Researcher: The surface this nanobody is to cover combines a loop, an adjoining helical stretch and a more distant loop in the sequence of a phage repressor protein from Halococcus, possibly just one domain of it.

The target sequence is MDYPILQFLADLDGYWIKPASMCLNLPYGRQAVASHCATLAEHGLVERHTDVAAYRIVEKGRAYLQNELSVEDLRETSDENDKDEDEDGDESG

The starting nanobody is QVQLVESGGGLVQAGGSLRLSCAASGSLSSFGIMGWYRQAPGKERELVAAIDYDGRTDYADSVKGRFTISRDNAKNTVYLQMNSLKPEDTAVYYCNFDDDIIPPTGEPAPEYWGKGTPVTVSS

Here is the predicted structure of the unmutated complex.
Amino acid sequence: MDYPILQFLADLDGYWIKPASMCLNLPYGRQAVASHCATLAEHGLVERHTDVAAYRIVEKGRAYLQNELSVEDLRETSDENDKDEDEDGDESG
Amino acid sequence: QVQLVESGGGLVQAGGSLRLSCAASGSLSSFGIMGWYRQAPGKERELVAAIDYDGRTDYADSVKGRFTISRDNAKNTVYLQMNSLKPEDTAVYYCNFDDDIIPPTGEPAPEYWGKGTPVTVSS
Repeated sequence: MDYPILQFLADLDGYWIKPASMCLNLPYGRQAVASHCATLAEHGLVERHTDVAAYRIVEKGRAYLQNELSVEDLRETSDENDKDEDEDGDESG
Repeated sequence: QVQLVESGGGLVQAGGSLRLSCAASGSLSSFGIMGWYRQAPGKERELVAAIDYDGRTDYADSVKGRFTISRDNAKNTVYLQMNSLKPEDTAVYYCNFDDDIIPPTGEPAPEYWGKGTPVTVSS
């Protein structure tokens, strides 16, 4: 859930987005999106607006998203000869 | 300043239908998410249906296939067609308008709520 939320906010960089709008564009319930946005804000990955429950991505969140993508990309390249990936393997599954 | 006025509530037998309307008075400078929420006695307010400027909709699982939200942007009005009503649909229904995307340098508009329209579904 965190990854799709961060990517959605990164695509609308600079804008403040409410969970209601996110849940219209992501396959998650409104309560779940709101709870995860609050958690992301507590960890400094997004910023909550001072007056309303609206969020935007900040530099730490962008760095987290980019680092996760880079790790995933390198891992998948290393495992490219494994066609029958285990579900419990690292990013082979 | 925006005021939301609900209408169309009332008493109906199970299996019946009602159409709720919510008209916005005042100027809506930009379109946001309009929606219907409901609150039964002793329960928390819950989303029933929402519709954005482009017509994308979201429904509570309990009303999918029975309720239809629609929007007339020219009249600043949102409708809720409620079919196949059940006693568990009994609640006060509230209209809501909320700007869902705030520009980087803009201030958020306040969220607007109607006063509610009661719906009672008898068996």

Modeller: Numbering runs sequentially along each chain, with no antibody scheme. The site takes in the target's loop from D13 to K18, helical residues between A20 and R30, and H49, V52 and A54 in the other loop. All structures and outcomes here are computed, and none is measured.

Researcher: The starting design has no reliable placement on the target, so its contacts are unknown. What does I102->R in the binder's CDR3 do?

Modeller: Predicted binding is weaker, and the starting design stays. The arginine version has no dependable placement either, so contacts cannot explain the difference.

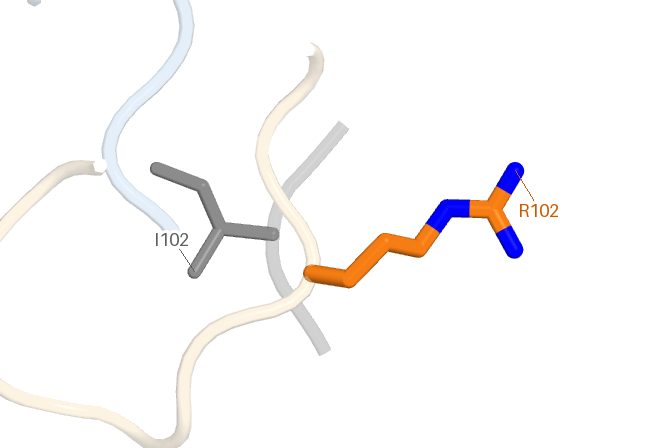
I102->R, with the old binder laid onto the new pose, the old side chain gray and the new one orange; target residues, blue in these close-ups, are too distant to be drawn. Only one of the repeated predictions is pictured each time, with dashes for its possible hydrogen bonds; the discussion ignores those that don't recur across predictions.

Researcher: And D100->T, also in CDR3 of that unplaced binder?

Modeller: Computed binding goes up sharply, making this the best design so far. The binder now settles on the target. T100 lies against the target's K18, forms a backbone-to-backbone hydrogen bond with it, and also hydrogen-bonds to S21. A small, neutral, branched side chain probably suits this close approach, since it offers a hydroxyl without burying a charge.

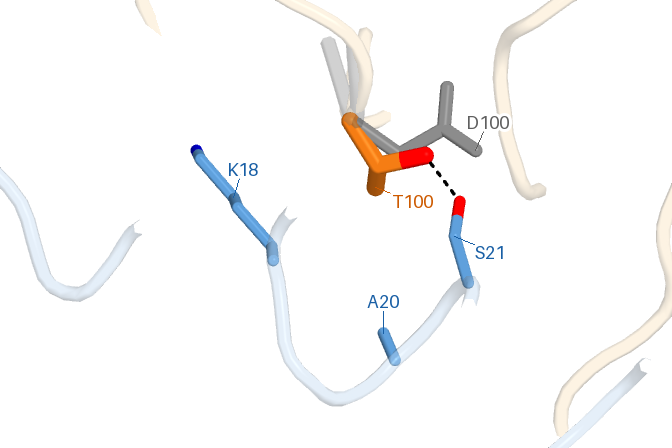
D100->T, shown with the target's K18, A20 and S21.

Researcher: What if T100->N replaces the threonine that holds the target's K18 and S21?

Modeller: That design is predicted to bind more weakly, so threonine stays. Asparagine keeps the backbone bond and rests against both residues, but the hydrogen bond to S21 is gone. Its shape and polar group seem to fit less well.

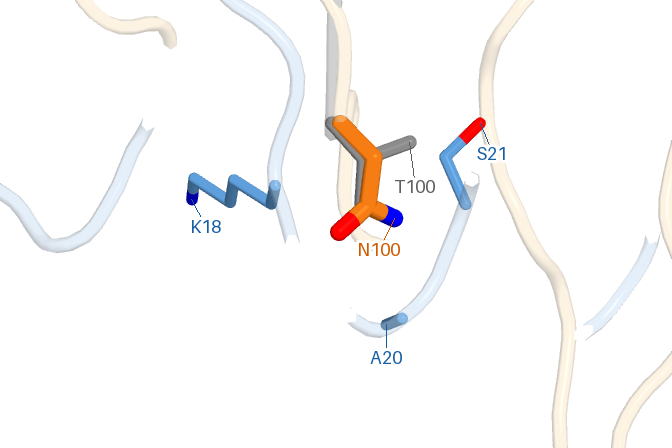
T100->N, beside the target's K18, A20 and S21.

Researcher: In CDR2, A50 only grazes the target's L24 and R30. How does A50->F fare?

Modeller: Predicted binding is essentially unchanged, and A50 is kept. The ring packs against the target's C23, L24 and R30, so there appears to be room for it, but added contact does not automatically bring a gain.

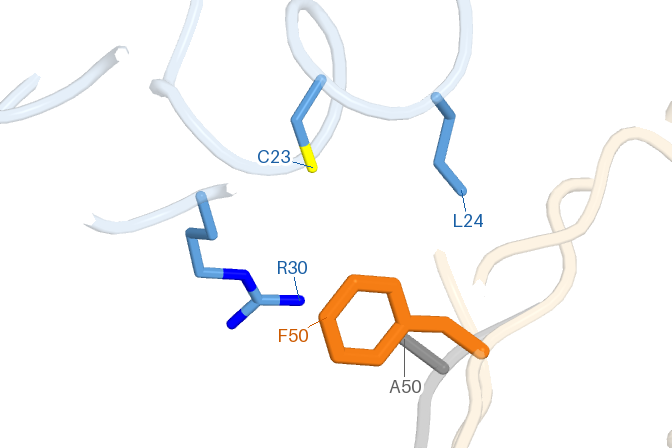
A50->F, with the target's C23, L24 and R30.

Researcher: What about T100->F, at the position bonded to the target's K18 and S21?

Modeller: It is far inferior by the score and is dropped. The binder no longer has a trustworthy placement. A bulky ring probably cannot fit where the two backbones meet, and it has no polar group to offer S21.

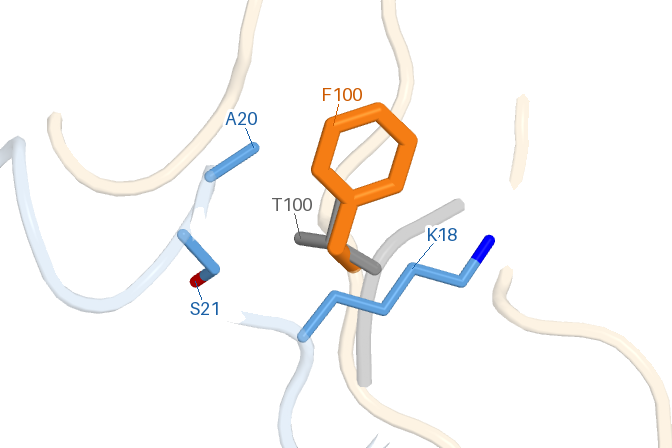
T100->F, near the target's K18, A20 and S21.

Researcher: The binder's D98, in CDR3, forms a salt bridge with the target's K18. What comes of D98->L?

Modeller: Computed binding falls steeply, so D98 remains. The binder's position becomes uncertain. Leucine is similar in size but cannot pair with the lysine's positive charge, which suggests that the salt bridge helps anchor CDR3.

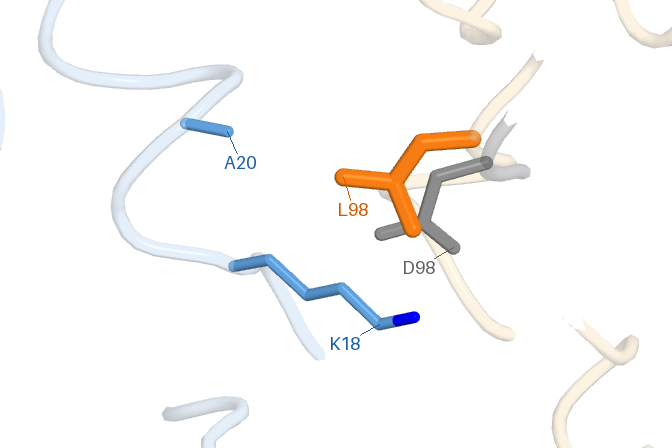
D98->L, with the target's K18 and A20.

Researcher: One design combines F31->N in CDR1 and D99->E in CDR3. F31 brushes the target's S21, and D99 brushes K18. What is the result?

Modeller: Predicted binding is stronger, and both substitutions enter the best design so far. N31 lightly touches the target's Y15, while E99 remains at the fringe of K18. Such faint contacts do not explain the gain, and neither substitution can be credited alone.

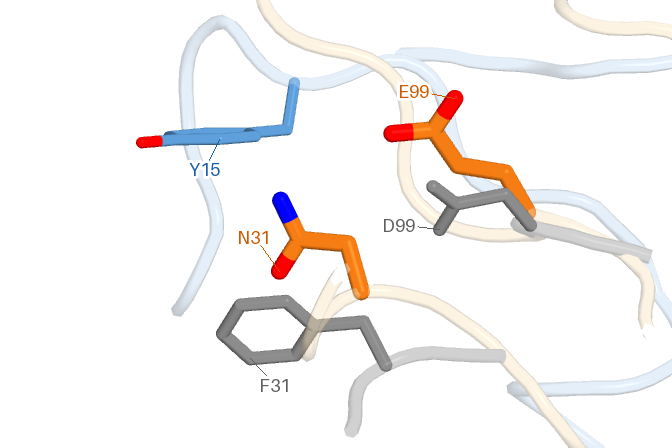
F31->N and D99->E, with the target's Y15.

Researcher: R56 in CDR2 lies against the target's N25 and hydrogen-bonds to it. What happens with R56->L?

Modeller: This design is predicted to bind more tightly and becomes the best design so far. L56 gives up N25 and packs against the target's L24. Covering that hydrophobic helix residue with another leucine is probably worth more than a hydrogen bond from a long, flexible arginine.

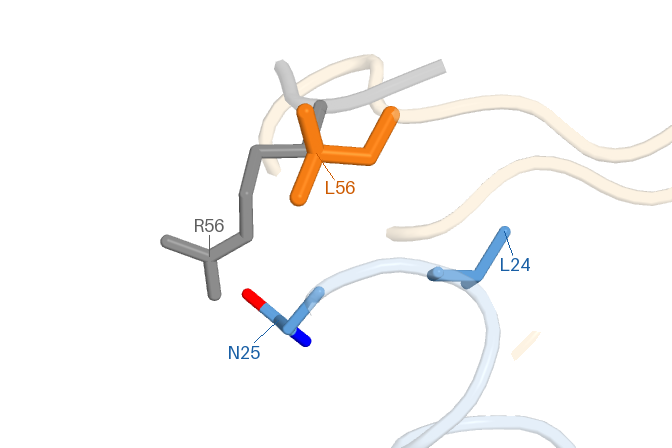
R56->L, beside the target's L24 and N25.

Researcher: I101 in CDR3 nestles against the target's Y15, I17 and S21. How about I101->P?

Modeller: That is expected to hurt badly, and it is not kept. No reliable placement remains. Proline has less reach than isoleucine and restricts the backbone, so it may both spoil the packing and distort the loop next to T100.

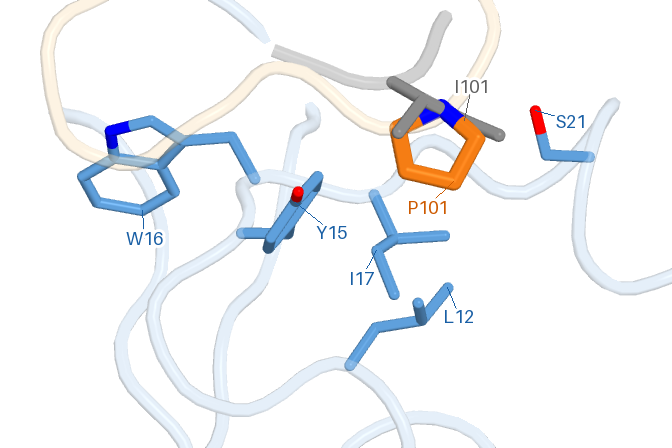
I101->P, with the target's L12, Y15, W16, I17 and S21.

Researcher: Take T100->D together with P104->R, both in CDR3. T100 bonds to the target's K18 and S21, and P104 rests on G14 and Y15. How does the pair do?

Modeller: Predicted binding is much weaker, so neither is carried forward. The binder again cannot be placed with confidence. Two interface residues become charged at once, and this design cannot separate their effects.

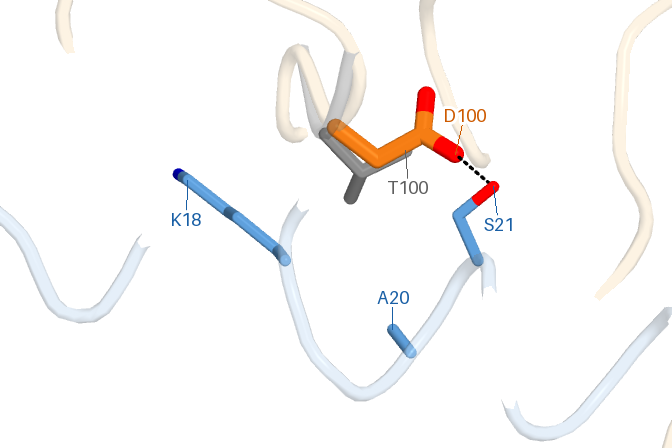
T100->D in the double substitution, with the target's K18, A20 and S21.

Researcher: And T100->D alone, replacing that same partner of K18 and S21?

Modeller: Computed binding goes down a long way, and threonine stays. Aspartate keeps the backbone bond to the target's K18 and a hydrogen bond to S21, and packs against both. Elsewhere, though, the binder's I101 loses its packing on S21, and P103 loses Y15. A hydrogen bond to S21 is evidently not enough. The charge may be costly in this confined spot, or the loop may shift to accommodate it.

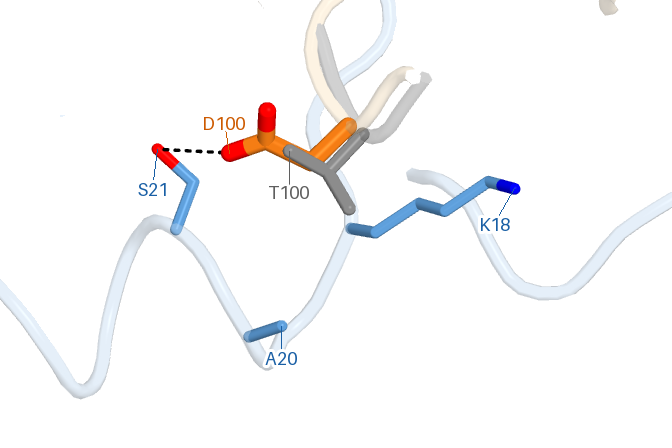
T100->D alone, with the target's K18, A20 and S21.

Researcher: What does I101->A do, given the isoleucine's packing on the target's Y15, I17 and S21?

Modeller: The design is inferior by the score, so I101 is retained. Alanine only skims the target's Y15, W16 and I17, and the binder's framework L47 loses its packing on the target's R30. A methyl group is probably too small to fill the space.

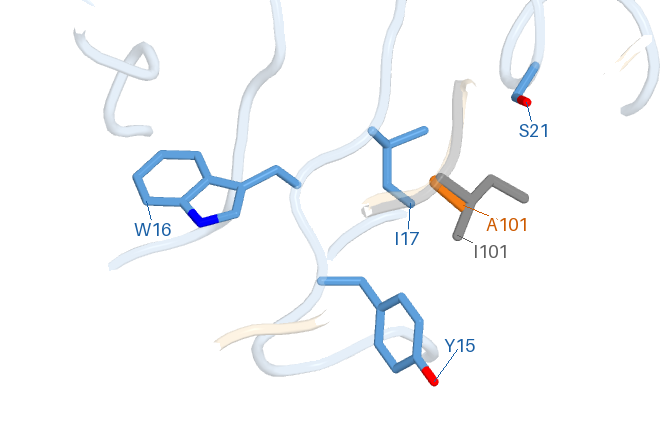
I101->A, among the target's Y15, W16, I17 and S21.

Researcher: Another design has S30->R and I33->V in CDR1, T57->V in CDR2 and T105->G in CDR3. I33 packs against the target's A20, S21 and L24, T57 grazes L24, and S30 and T105 have no lasting contact. What is the outcome?

Modeller: Computed binding goes up, and all four join the best design so far. V33 now packs only on the target's L24, V57 still grazes it, and the binder's R30 and G105 make no lasting contact. The binder's E107 also no longer sits close to the target's D51. Separating those negative charges may help, but no single substitution can take the credit.

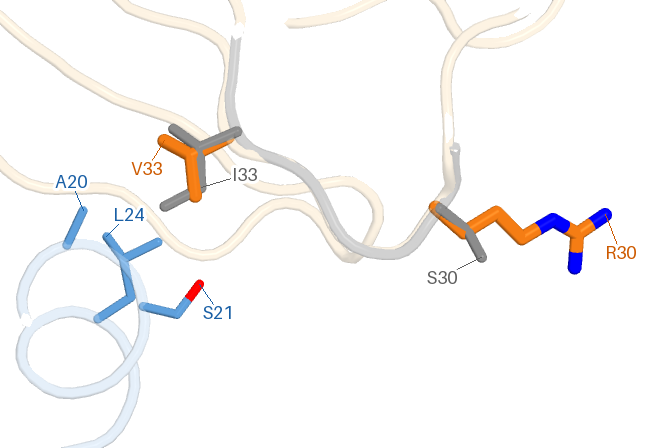
I33->V and S30->R, with the target's A20, S21 and L24.

Researcher: P108 in CDR3 sits against the target's H49 and V52. What follows from P108->Y?

Modeller: It is expected to hurt, and the proline stays. Tyrosine keeps the packing on V52 but loses H49. Proline's compact ring may fit this target loop better, or its rigidity may hold CDR3 in shape.

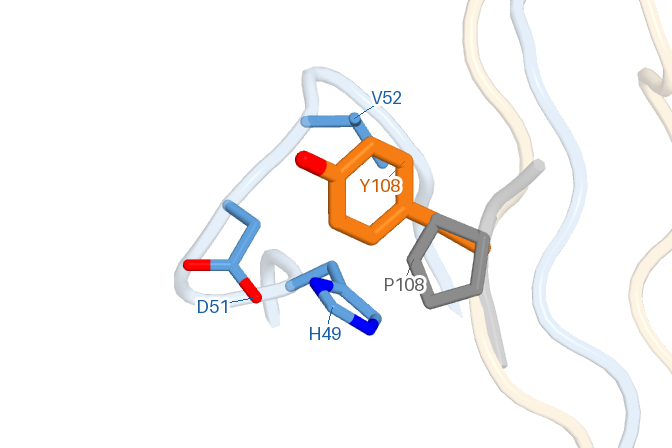
P108->Y, near the target's H49, D51 and V52.

Researcher: What about I101->S, again replacing the side chain that lies on the target's Y15, I17 and S21?

Modeller: That design is predicted to bind far more weakly and is set aside. S101 hydrogen-bonds to the target's S21, while the binder's T100 loses its own bond there and packs against S21 instead. The binder's E107 gains a hydrogen bond to H49, and P108 gains packing on W16. These apparently cannot replace the lost hydrophobic contact. As with alanine and proline, the side chain seems too short for the site.

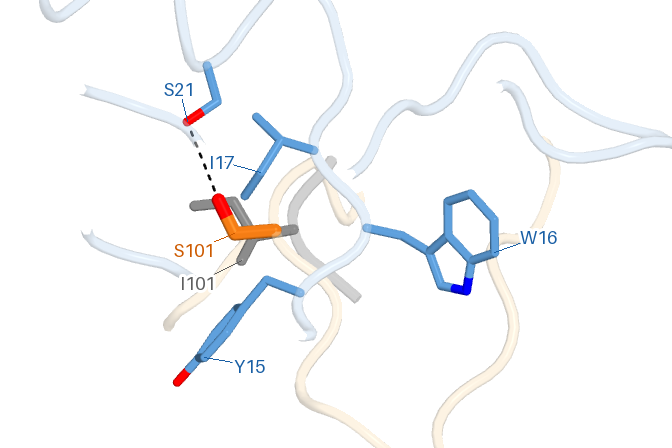
I101->S, with the target's Y15, W16, I17 and S21.

Researcher: Consider V33->N in CDR1 with D52->E, L56->Y and D58->E in CDR2. The binder's V33, D52 and L56 all pack on the target's L24, and D58 lightly touches C23, L24 and R30. How does that fare?

Modeller: Predicted binding is much weaker, and none of these is kept. E52 and E58 pack on L24, and E58 gains a salt bridge with the target's R30. However, N33 only brushes A20, S21 and L24, Y56 only brushes L24 and N25, and the binder's L47 loses its packing on the target's R30. Poorer hydrophobic cover of L24 is a plausible cause, though the substitutions cannot be judged separately.

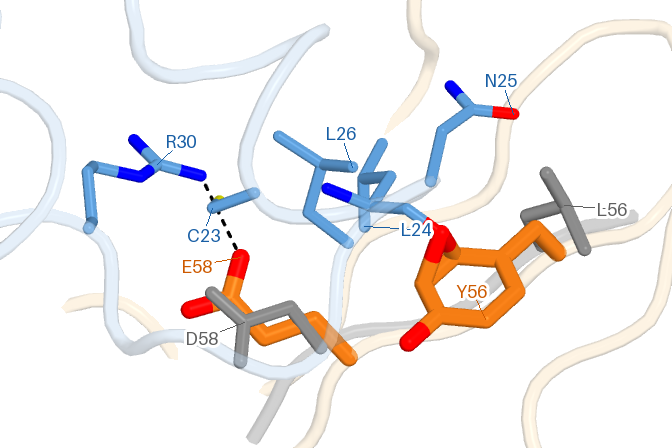
D58->E and L56->Y, with the target's C23, L24, N25, L26 and R30.

Researcher: Which design is best overall?

Modeller: The one carrying S30->R, F31->N, I33->V, R56->L, T57->V, D99->E, D100->T and T105->G. Its predicted binding is far stronger than that of the starting design, and its interface is modelled with confidence.

Its sequence is QVQLVESGGGLVQAGGSLRLSCAASGSLSRNGVMGWYRQAPGKERELVAAIDYDGLVDYADSVKGRFTISRDNAKNTVYLQMNSLKPEDTAVYYCNFDETIIPPGGEPAPEYWGKGTPVTVSS

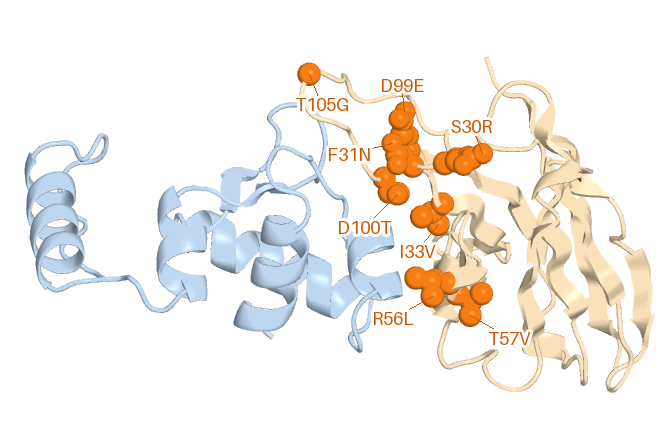
The whole final complex, with the target pale blue, the binder pale orange and the side chains that differ from the start as orange spheres.

Researcher: So what does this target want from a binder?

Modeller: The predictions favor a CDR3 that runs along the target's loop, with backbone hydrogen bonds from T100 to K18 and from I102 to W16. They favor an acidic residue at binder position 98 to pair with K18, a small, neutral threonine at 100 to bond with S21, and a branched hydrophobic side chain at 101 against Y15, I17 and S21. The binder's P103 and P104 cover Y15, and a compact proline at 108 meets H49 and V52.

On the helical side, the binder's V33, D52 and L56 surround the target's L24, with leucine preferred to arginine at 56. The framework's Y37 hydrogen-bonds to the target's R30 and L47 packs against it, though neither is varied here.

The predictions argue against losing the charge at 98, placing an acid, amide or large ring at 100, shortening 101 or putting tyrosine at 108. They also caution against trading close hydrophobic packing for an extra polar contact.